Antibody variants against a nickel-type superoxide dismutase maturation protease

The target was the nickel-type superoxide dismutase maturation protease from Chloroflexota.

Target sequence: MEGELPRSGWREMALWLIRRRRLFRVTGDSMTPTLMSGAVVMLDPRAYRSRRPQEDEIVVTRHPRNTGLQIVKRVAAVIESRTESSAPSIGLILASDNAAAGADSRTFGPVGLDLVLGKVVSCLRQ

Starting antibody Fv, numbered sequentially along each chain: VH: QVQLVQSGAEVKKPGASVKVSCKAFGYTFIAYDIHWVRQAPGQGLEWVGWINPYDGVTNYAQKFQGRVTMTRDTSISTAYMELSRLRSDDTAVYYCARPKGRFRLGFIWGQGTMVTVSS VL: DIQMTQSPSSVSASVGDRVTIACRASESVGYWFNWYQQRPGKAPQLLIYAASHLKSGVPSRFSGSGSGTDFTLTINSLQPEDFATYYCQQQYSDTPTFGGGTKLEIK

Co-folded model of the target and the binder:
Amino acid sequence: MEGELPRSGWREMALWLIRRRRLFRVTGDSMTPTLMSGAVVMLDPRAYRSRRPQEDEIVVTRHPRNTGLQIVKRVAAVIESRTESSAPSIGLILASDNAAAGADSRTFGPVGLDLVLGKVVSCLRQ
Amino acid sequence: QVQLVQSGAEVKKPGASVKVSCKAFGYTFIAYDIHWVRQAPGQGLEWVGWINPYDGVTNYAQKFQGRVTMTRDTSISTAYMELSRLRSDDTAVYYCARPKGRFRLGFIWGQGTMVTVSS
Amino acid sequence: DIQMTQSPSSVSASVGDRVTIACRASESVGYWFNWYQQRPGKAPQLLIYAASHLKSGVPSRFSGSGSGTDFTLTINSLQPEDFATYYCQQQYSDTPTFGGGTKLEIK
Repeated sequence: MEGELPRSGWREMALWLIRRRRLFRVTGDSMTPTLMSGAVVMLDPRAYRSRRPQEDEIVVTRHPRNTGLQIVKRVAAVIESRTESSAPSIGLILASDNAAAGADSRTFGPVGLDLVLGKVVSCLRQ
Repeated sequence: QVQLVQSGAEVKKPGASVKVSCKAFGYTFIAYDIHWVRQAPGQGLEWVGWINPYDGVTNYAQKFQGRVTMTRDTSISTAYMELSRLRSDDTAVYYCARPKGRFRLGFIWGQGTMVTVSS
Repeated sequence: DIQMTQSPSSVSASVGDRVTIACRASESVGYWFNWYQQRPGKAPQLLIYAASHLKSGVPSRFSGSGSGTDFTLTINSLQPEDFATYYCQQQYSDTPTFGGGTKLEIK
């Protein structure tokens, strides 16, 4: 069913035990109702080693203006990003599922792939 | 297949109310806002408002504030728009729509409901 | 509210022609911008999202460009089915607004 993040099953738990998944705790309401504050999700840190993020995928990234802060957002679009200090690269337009909560690319602009920590693949617990 | 199916055409007199329904198929109903947009004959698209079906929170265009009420019934995946104190210039096709994706880029539209207000 | 100004309001063109339609936002909307096609008697249909991304199934003769405030829809080599009304829309704010429309008519 479109719009649902799957619950973590036996395969995801096994992958976590062999360190192919990381746990991430969601804070804030920016991804409600998909992810409630306090939810624990499974992150695949290797999802984007050989392919780009796609629209509608949920990602964890570092905040581009505060790289110590980790945020969870949905990929709204994938665009070519340009900066004065680098060659053109792929940028992610990130969006909150809850438009009323949390900053997203409307305020901080595109996010480069170098700030992406991984893909959210399942929800362990809400 | 994501689909929004609306109730049938309505003919009303000035001063009456109309309630249009929008039943959602093929997706998790509470996960996406439902927008209402209207189009008077020969005119452009006019945004009426949205409802968040998860918590029922609404946001209405100022023009419709006080006359429009948007509700939903999550048990049957259906959104409703009620417009009261109808005037002849409320004659329009009323569309429900939802964002194409959770990031709200682009709408997927219902088929529209013609509401005619005449004496 | 962010106001969207489309120009021209109508275009008369022939099959095979190239047509451009402009849309200007009253303030920056970044990439939160869409184009719709509406045939007579039908609901609007998403054509282009995020300024330049064609919706799946849309022919490649359609293209979109721009960001921020100024946006363009281009139709190369018009086909009979392209005679319709086109609307721009911003989705930057939580009160999305539409342009006034551009009616594309057969010459």

All structures and binding effects described here were predicted by computation, not measured.

The first design introduced light-chain Tyr92Phe, and predicted binding hardly shifted. Both rings at this CDR-L3 position lay against target Arg106, and the backbone hydrogen bond to that residue persisted, suggesting that the hydroxyl was dispensable. The starting antibody remained the current lead.

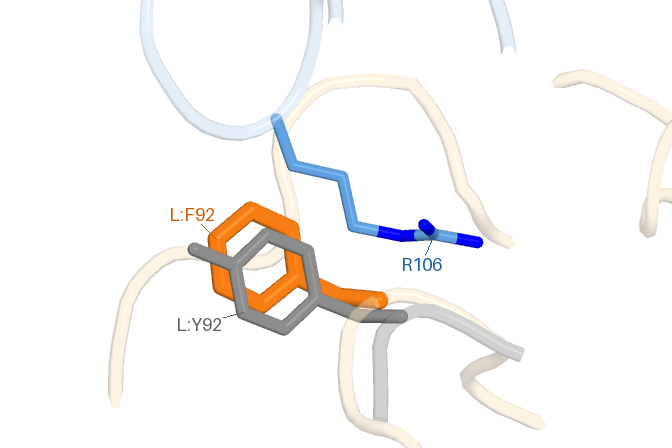
Light-chain Tyr92Phe beside target Arg106, with the old side chain in gray, the new in orange and the target in blue. These views use one predicted model apiece and draw its polar contacts as dashes; the text counts only contacts that most of the models share.

Weaker binding was computed for heavy-chain Arg102Thr. This CDR-H3 arginine had formed a salt bridge with target Asp97 and a hydrogen bond to the backbone of target Gly3. The variant could not be placed reliably, but threonine presumably lacked the reach and charge for such interactions.

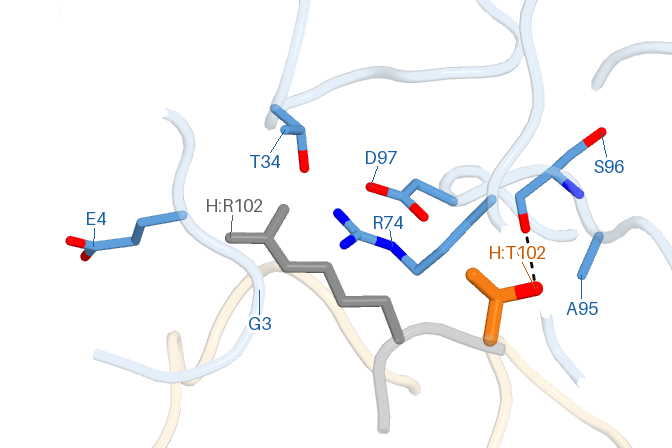
Heavy-chain Arg102Thr near target Gly3, Arg74 and Asp97.

After heavy-chain Tyr32Thr, in CDR-H1, the antibody was predicted to bind more loosely. The tyrosine had only grazed target Glu2 and Gly3, and the variant gave no dependable structure, so the contacts left the decline unexplained.

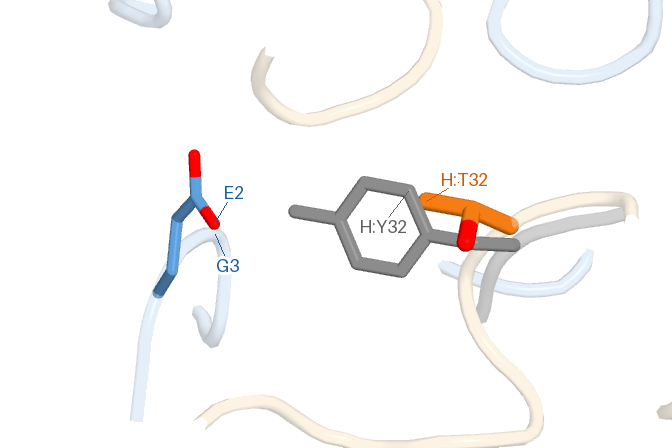
Heavy-chain Tyr32Thr near target Glu2 and Gly3.

Introducing light-chain Trp32Asp produced a steep decline in predicted binding. The CDR-L1 tryptophan had rested on target Ile93, Ala95 and Arg106. The new arrangement was uncertain, but a small, charged aspartate probably covered this partly hydrophobic surface poorly, even with an arginine nearby.

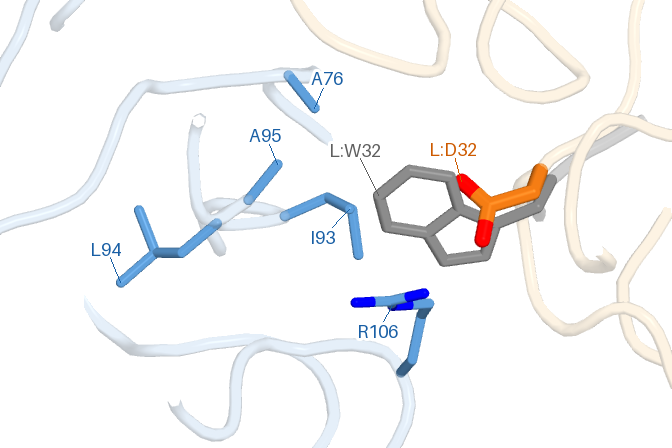
Light-chain Trp32Asp near target Ile93, Ala95 and Arg106.

For heavy-chain Arg102His, the calculation gave weaker binding. No reliable complex emerged to show whether the bonds to target Gly3 and Asp97 survived. Histidine is shorter than arginine and mostly neutral, so this result, like that for threonine, pointed to a need for length and positive charge.

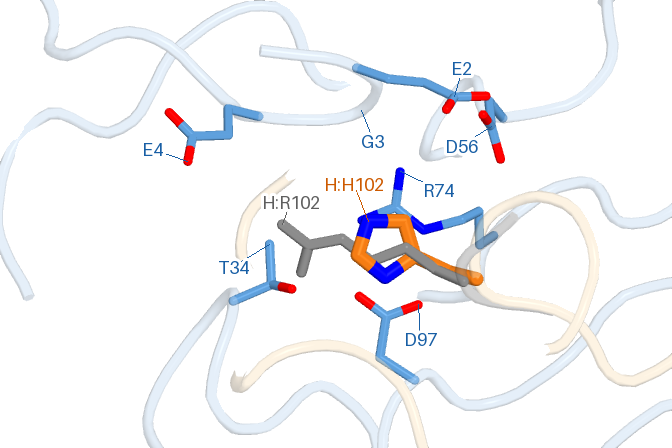
Heavy-chain Arg102His near target Gly3, Glu4 and Asp97.

After heavy-chain Phe103Gly, the antibody was expected to bind far more tightly. The CDR-H3 phenylalanine had made no lasting contact, whereas glycine brushed target Asp56, Arg74, Ala76 and Ala95. Target Arg106 gained a salt bridge with light-chain Asp94 and a hydrogen bond from light-chain Tyr92 to its backbone, although heavy-chain Thr28 lost a hydrogen bond to target Glu2. Removing the ring may have relieved crowding or let the loop settle differently. This design became the current lead.

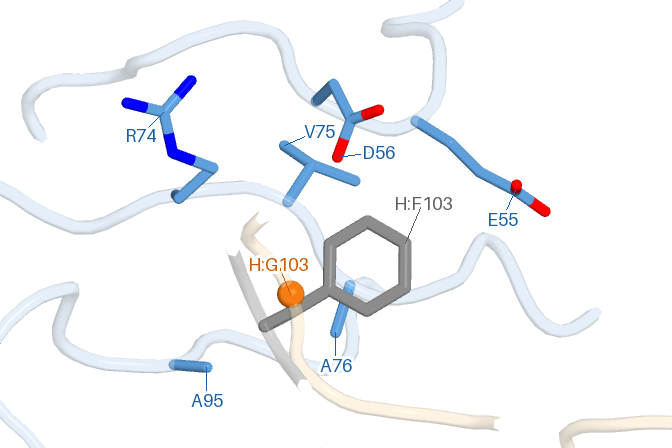
Heavy-chain Phe103Gly near target Asp56, Arg74, Ala76 and Ala95.

Combining heavy-chain Arg98Trp and Gly103Ser brought a large decline in predicted binding. In CDR-H3, tryptophan pressed against target Glu2 and serine against target Ala76, where contact had been faint. However, heavy-chain Arg102 lost hydrogen bonds with target Gly3 and Asp56, as did light-chain Tyr92 with target Arg106. Closer packing apparently did not compensate, though neither mutation could be blamed alone.

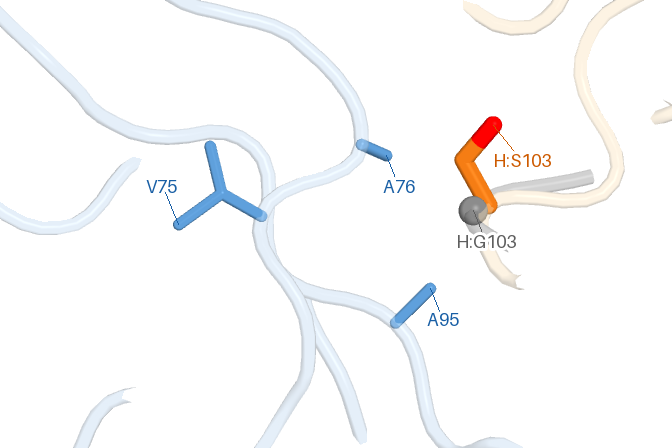
Heavy-chain Gly103Ser near target Val75, Ala76 and Ala95.

Essentially unaltered binding was computed for heavy-chain Tyr27His. The CDR-H1 tyrosine had skimmed target Met1 and Glu2, and histidine made no persistent contact, consistent with a peripheral position. The mutation was not retained.

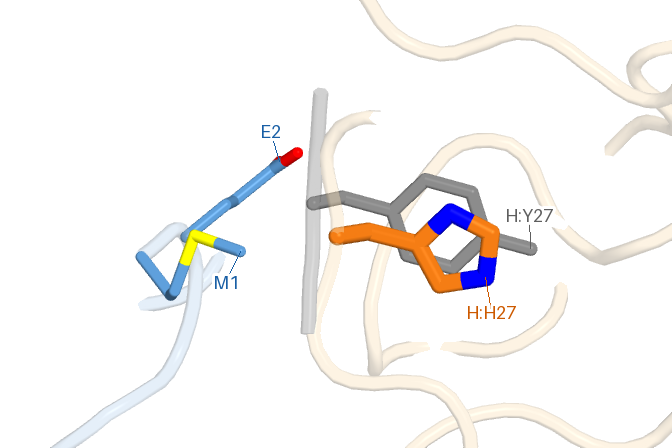
Heavy-chain Tyr27His near target Met1 and Glu2.

After heavy-chain Gly101Ala, modelled binding was looser. Both residues touched target Asp56 only lightly, but the adjacent heavy-chain Arg102 lost its backbone hydrogen bond to that aspartate. Even a methyl group may have restricted a CDR-H3 conformation open to glycine.

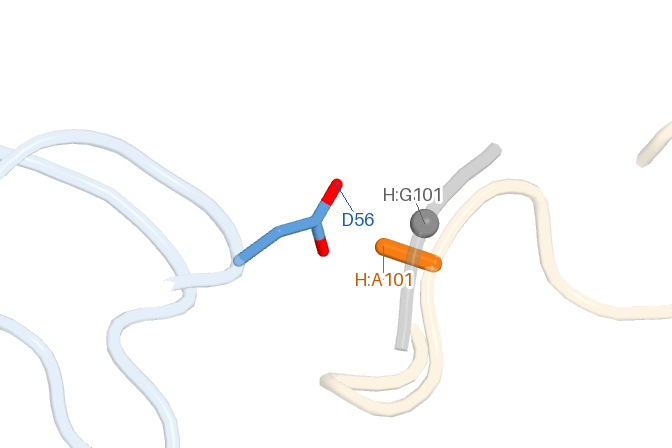
Heavy-chain Gly101Ala beside target Asp56.

Introducing light-chain Tyr92Glu sharply reduced predicted binding. Tyrosine had lain along target Arg106 and hydrogen-bonded to its backbone, while the glutamate variant had no trustworthy placement. Given the tolerance of phenylalanine, this arginine seemed to favor an aromatic face over an opposite charge at this position.

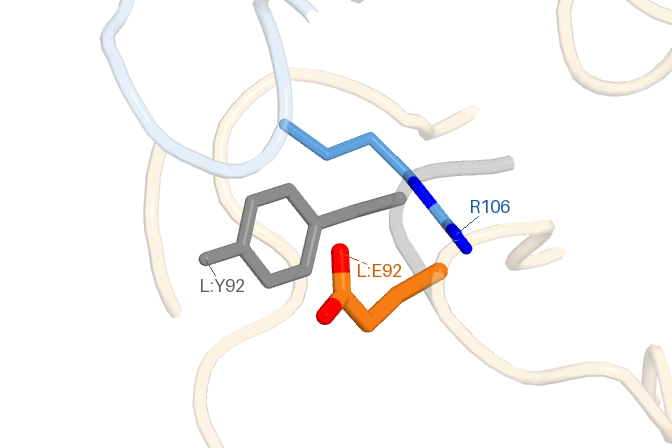
Light-chain Tyr92Glu beside target Arg106.

The computed result for light-chain Gln91Asn was weaker binding. Shortening this CDR-L3 side chain removed a marginal contact with target Arg106. The cost was possibly indirect, since light-chain Asp94 lost its salt bridge to that arginine and heavy-chain Arg102 lost its backbone hydrogen bond to target Asp56.

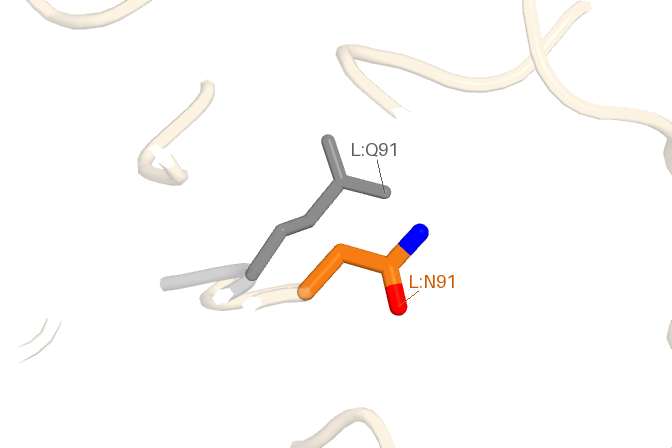
Light-chain Gln91Asn, with no target residue near enough to draw.

After light-chain Ala50Leu, the antibody was predicted to bind far more loosely. The CDR-L2 alanine had sat just within reach of target Ala77 and Ile79. Leucine may have been too bulky for that space, although no reliable structure was available to confirm a clash.

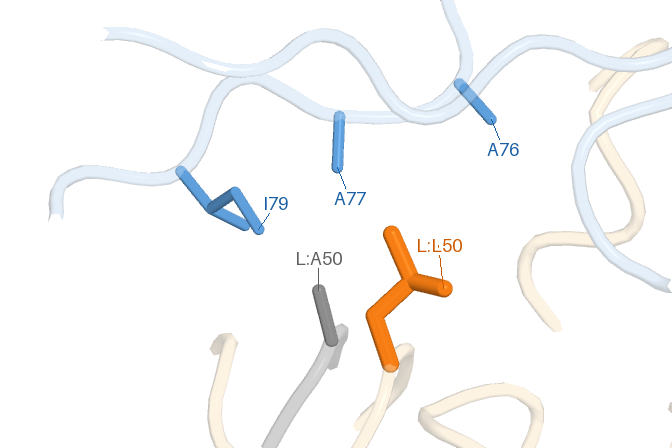
Light-chain Ala50Leu near target Ala76, Ala77 and Ile79.

Pairing light-chain Ser52Ile and Tyr92Phe improved predicted binding. In CDR-L2, serine had made no stable contact, whereas isoleucine met the hydrophobic side chain of target Ile79. Phenylalanine stayed against target Arg106 but gave up the tyrosine's hydrogen bond. Its earlier neutrality made isoleucine the likelier contributor, though Ser52Ile was never tested alone. Both mutations joined heavy-chain Gly103 in the current lead.

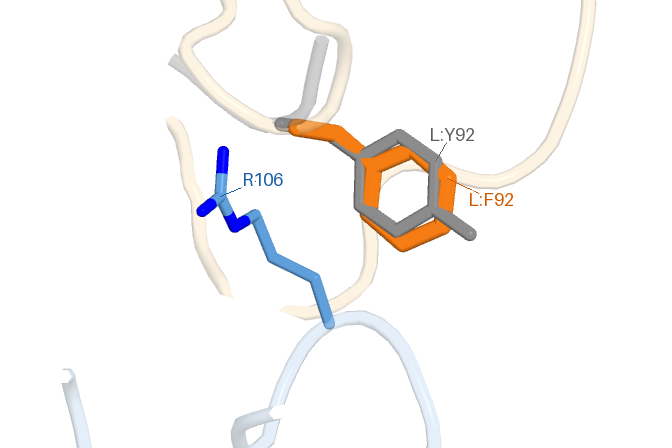
Light-chain Tyr92Phe beside target Arg106.

For heavy-chain Gly103Arg with light-chain Phe92Val, much weaker binding was computed. The arginine lay across target Ala95, Ser96, Asp97 and Ala99, bringing its positive charge close to target Arg106, which valine still touched. Heavy-chain Arg102 lost its hydrogen bond to target Gly3, and heavy-chain Arg104 traded one with target Ser96 for a salt bridge with target Glu55. Repulsion, loop rearrangement and loss of the ring were all plausible but inseparable causes.

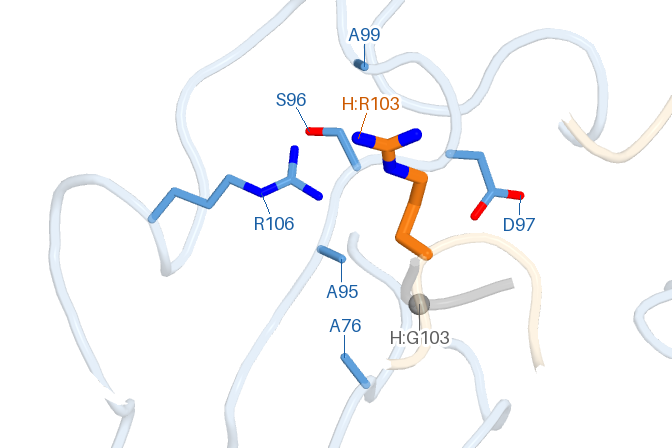
Heavy-chain Gly103Arg near target Ala95, Asp97 and Arg106.

After heavy-chain Tyr32Phe and light-chain Trp32Phe, binding was expected to be looser. The heavy-chain ring lost its hydrogen bond to target Glu2, instead resting against Glu2 and Gly3. The smaller light-chain ring kept target Ile93 and Arg106 and added Ser105. Either the missing hydroxyl or the reduced aromatic surface could have been responsible.

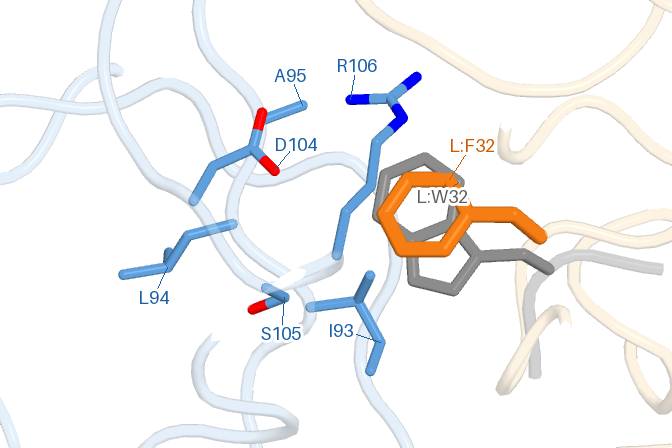
Light-chain Trp32Phe near target Ile93, Ser105 and Arg106.

Introducing heavy-chain Gly101Arg lowered predicted binding. Arginine formed a salt bridge with target Asp56, which glycine had scarcely reached. Yet heavy-chain Lys100 lost its bridge to target Glu55, and heavy-chain Trp50 and Arg104 lost contacts with target Ala99 and Ser96, respectively. As with alanine, adding a side chain here appeared to disturb neighboring interactions.

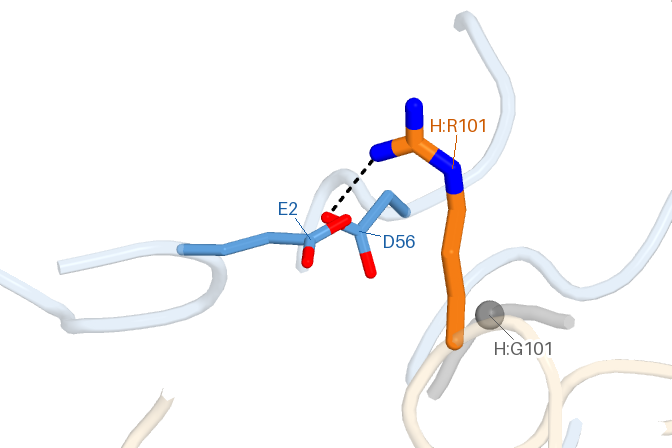
Heavy-chain Gly101Arg near target Glu2 and Asp56.

For heavy-chain Tyr32Pro, tighter binding was computed. Proline gave up the hydrogen bond to target Glu2 and had no steady contact of its own, but heavy-chain Ile30 and Ala31 now met target Pro33. Heavy-chain Arg102 exchanged its bonds to target Gly3, Asp56 and Asp97 for a salt bridge with target Glu4. Since threonine had fared worse, albeit in an earlier background, the benefit probably came from proline shaping CDR-H1 rather than from removal of the aromatic ring. This design became the current lead.

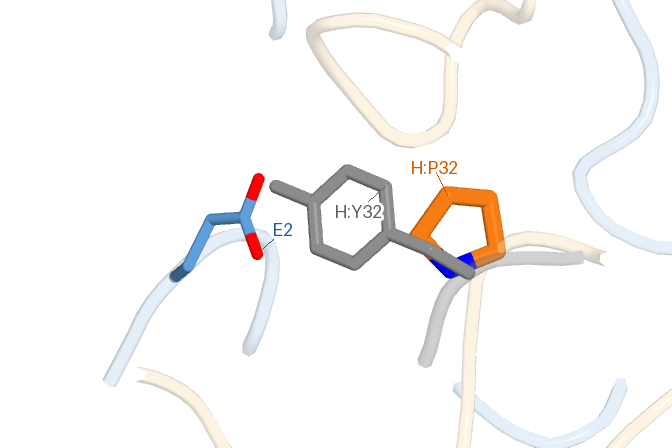
Heavy-chain Tyr32Pro beside target Glu2.

The best design overall carried heavy-chain Tyr32Pro and Phe103Gly with light-chain Ser52Ile and Tyr92Phe. Its interface was modelled with confidence, and its predicted binding far exceeded that of the starting antibody.

Final sequence: VH: QVQLVQSGAEVKKPGASVKVSCKAFGYTFIAPDIHWVRQAPGQGLEWVGWINPYDGVTNYAQKFQGRVTMTRDTSISTAYMELSRLRSDDTAVYYCARPKGRGRLGFIWGQGTMVTVSS VL: DIQMTQSPSSVSASVGDRVTIACRASESVGYWFNWYQQRPGKAPQLLIYAAIHLKSGVPSRFSGSGSGTDFTLTINSLQPEDFATYYCQQQFSDTPTFGGGTKLEIK

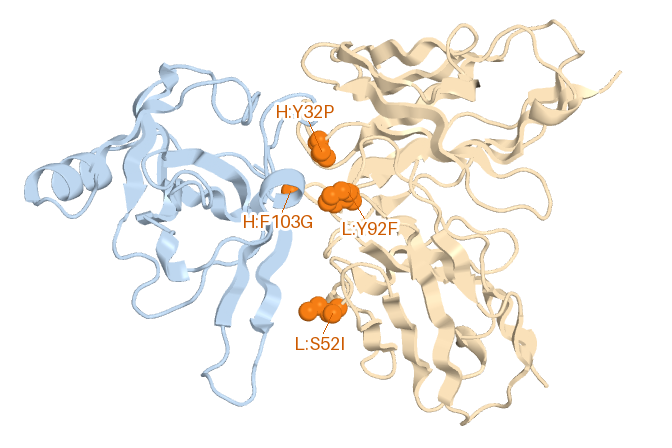
The final complex, with the target in pale blue, the antibody in pale orange and the side chains that differ from the start as orange spheres.

Taken together, the predictions favored a light chain offering aromatic and hydrophobic surfaces, with Tyr31 and Ile52 on target Ile79, Tyr31 and Trp32 on target Ile93, and Trp32 and an aromatic residue 92 on target Arg106. Light-chain Tyr49 and His53 added hydrogen bonds to target Glu55 and the Val78 backbone. In the heavy chain, they favored long, positive side chains, with Arg98, Lys100 and Arg102 pairing with target Glu2, Glu55 and Glu4, respectively, while heavy-chain Ile30, Ala31 and Tyr54 covered target Pro33.

Residues with little direct contact also mattered, since the predictions preferred glycine at heavy-chain 101 and 103, proline at heavy-chain 32 and glutamine at light-chain 91. They disfavored acidic replacements for the rings at light-chain 32 and 92, bulk at light-chain 50, shorter residues at heavy-chain 102, and side chains added at the CDR-H3 glycines, even when these made new contacts.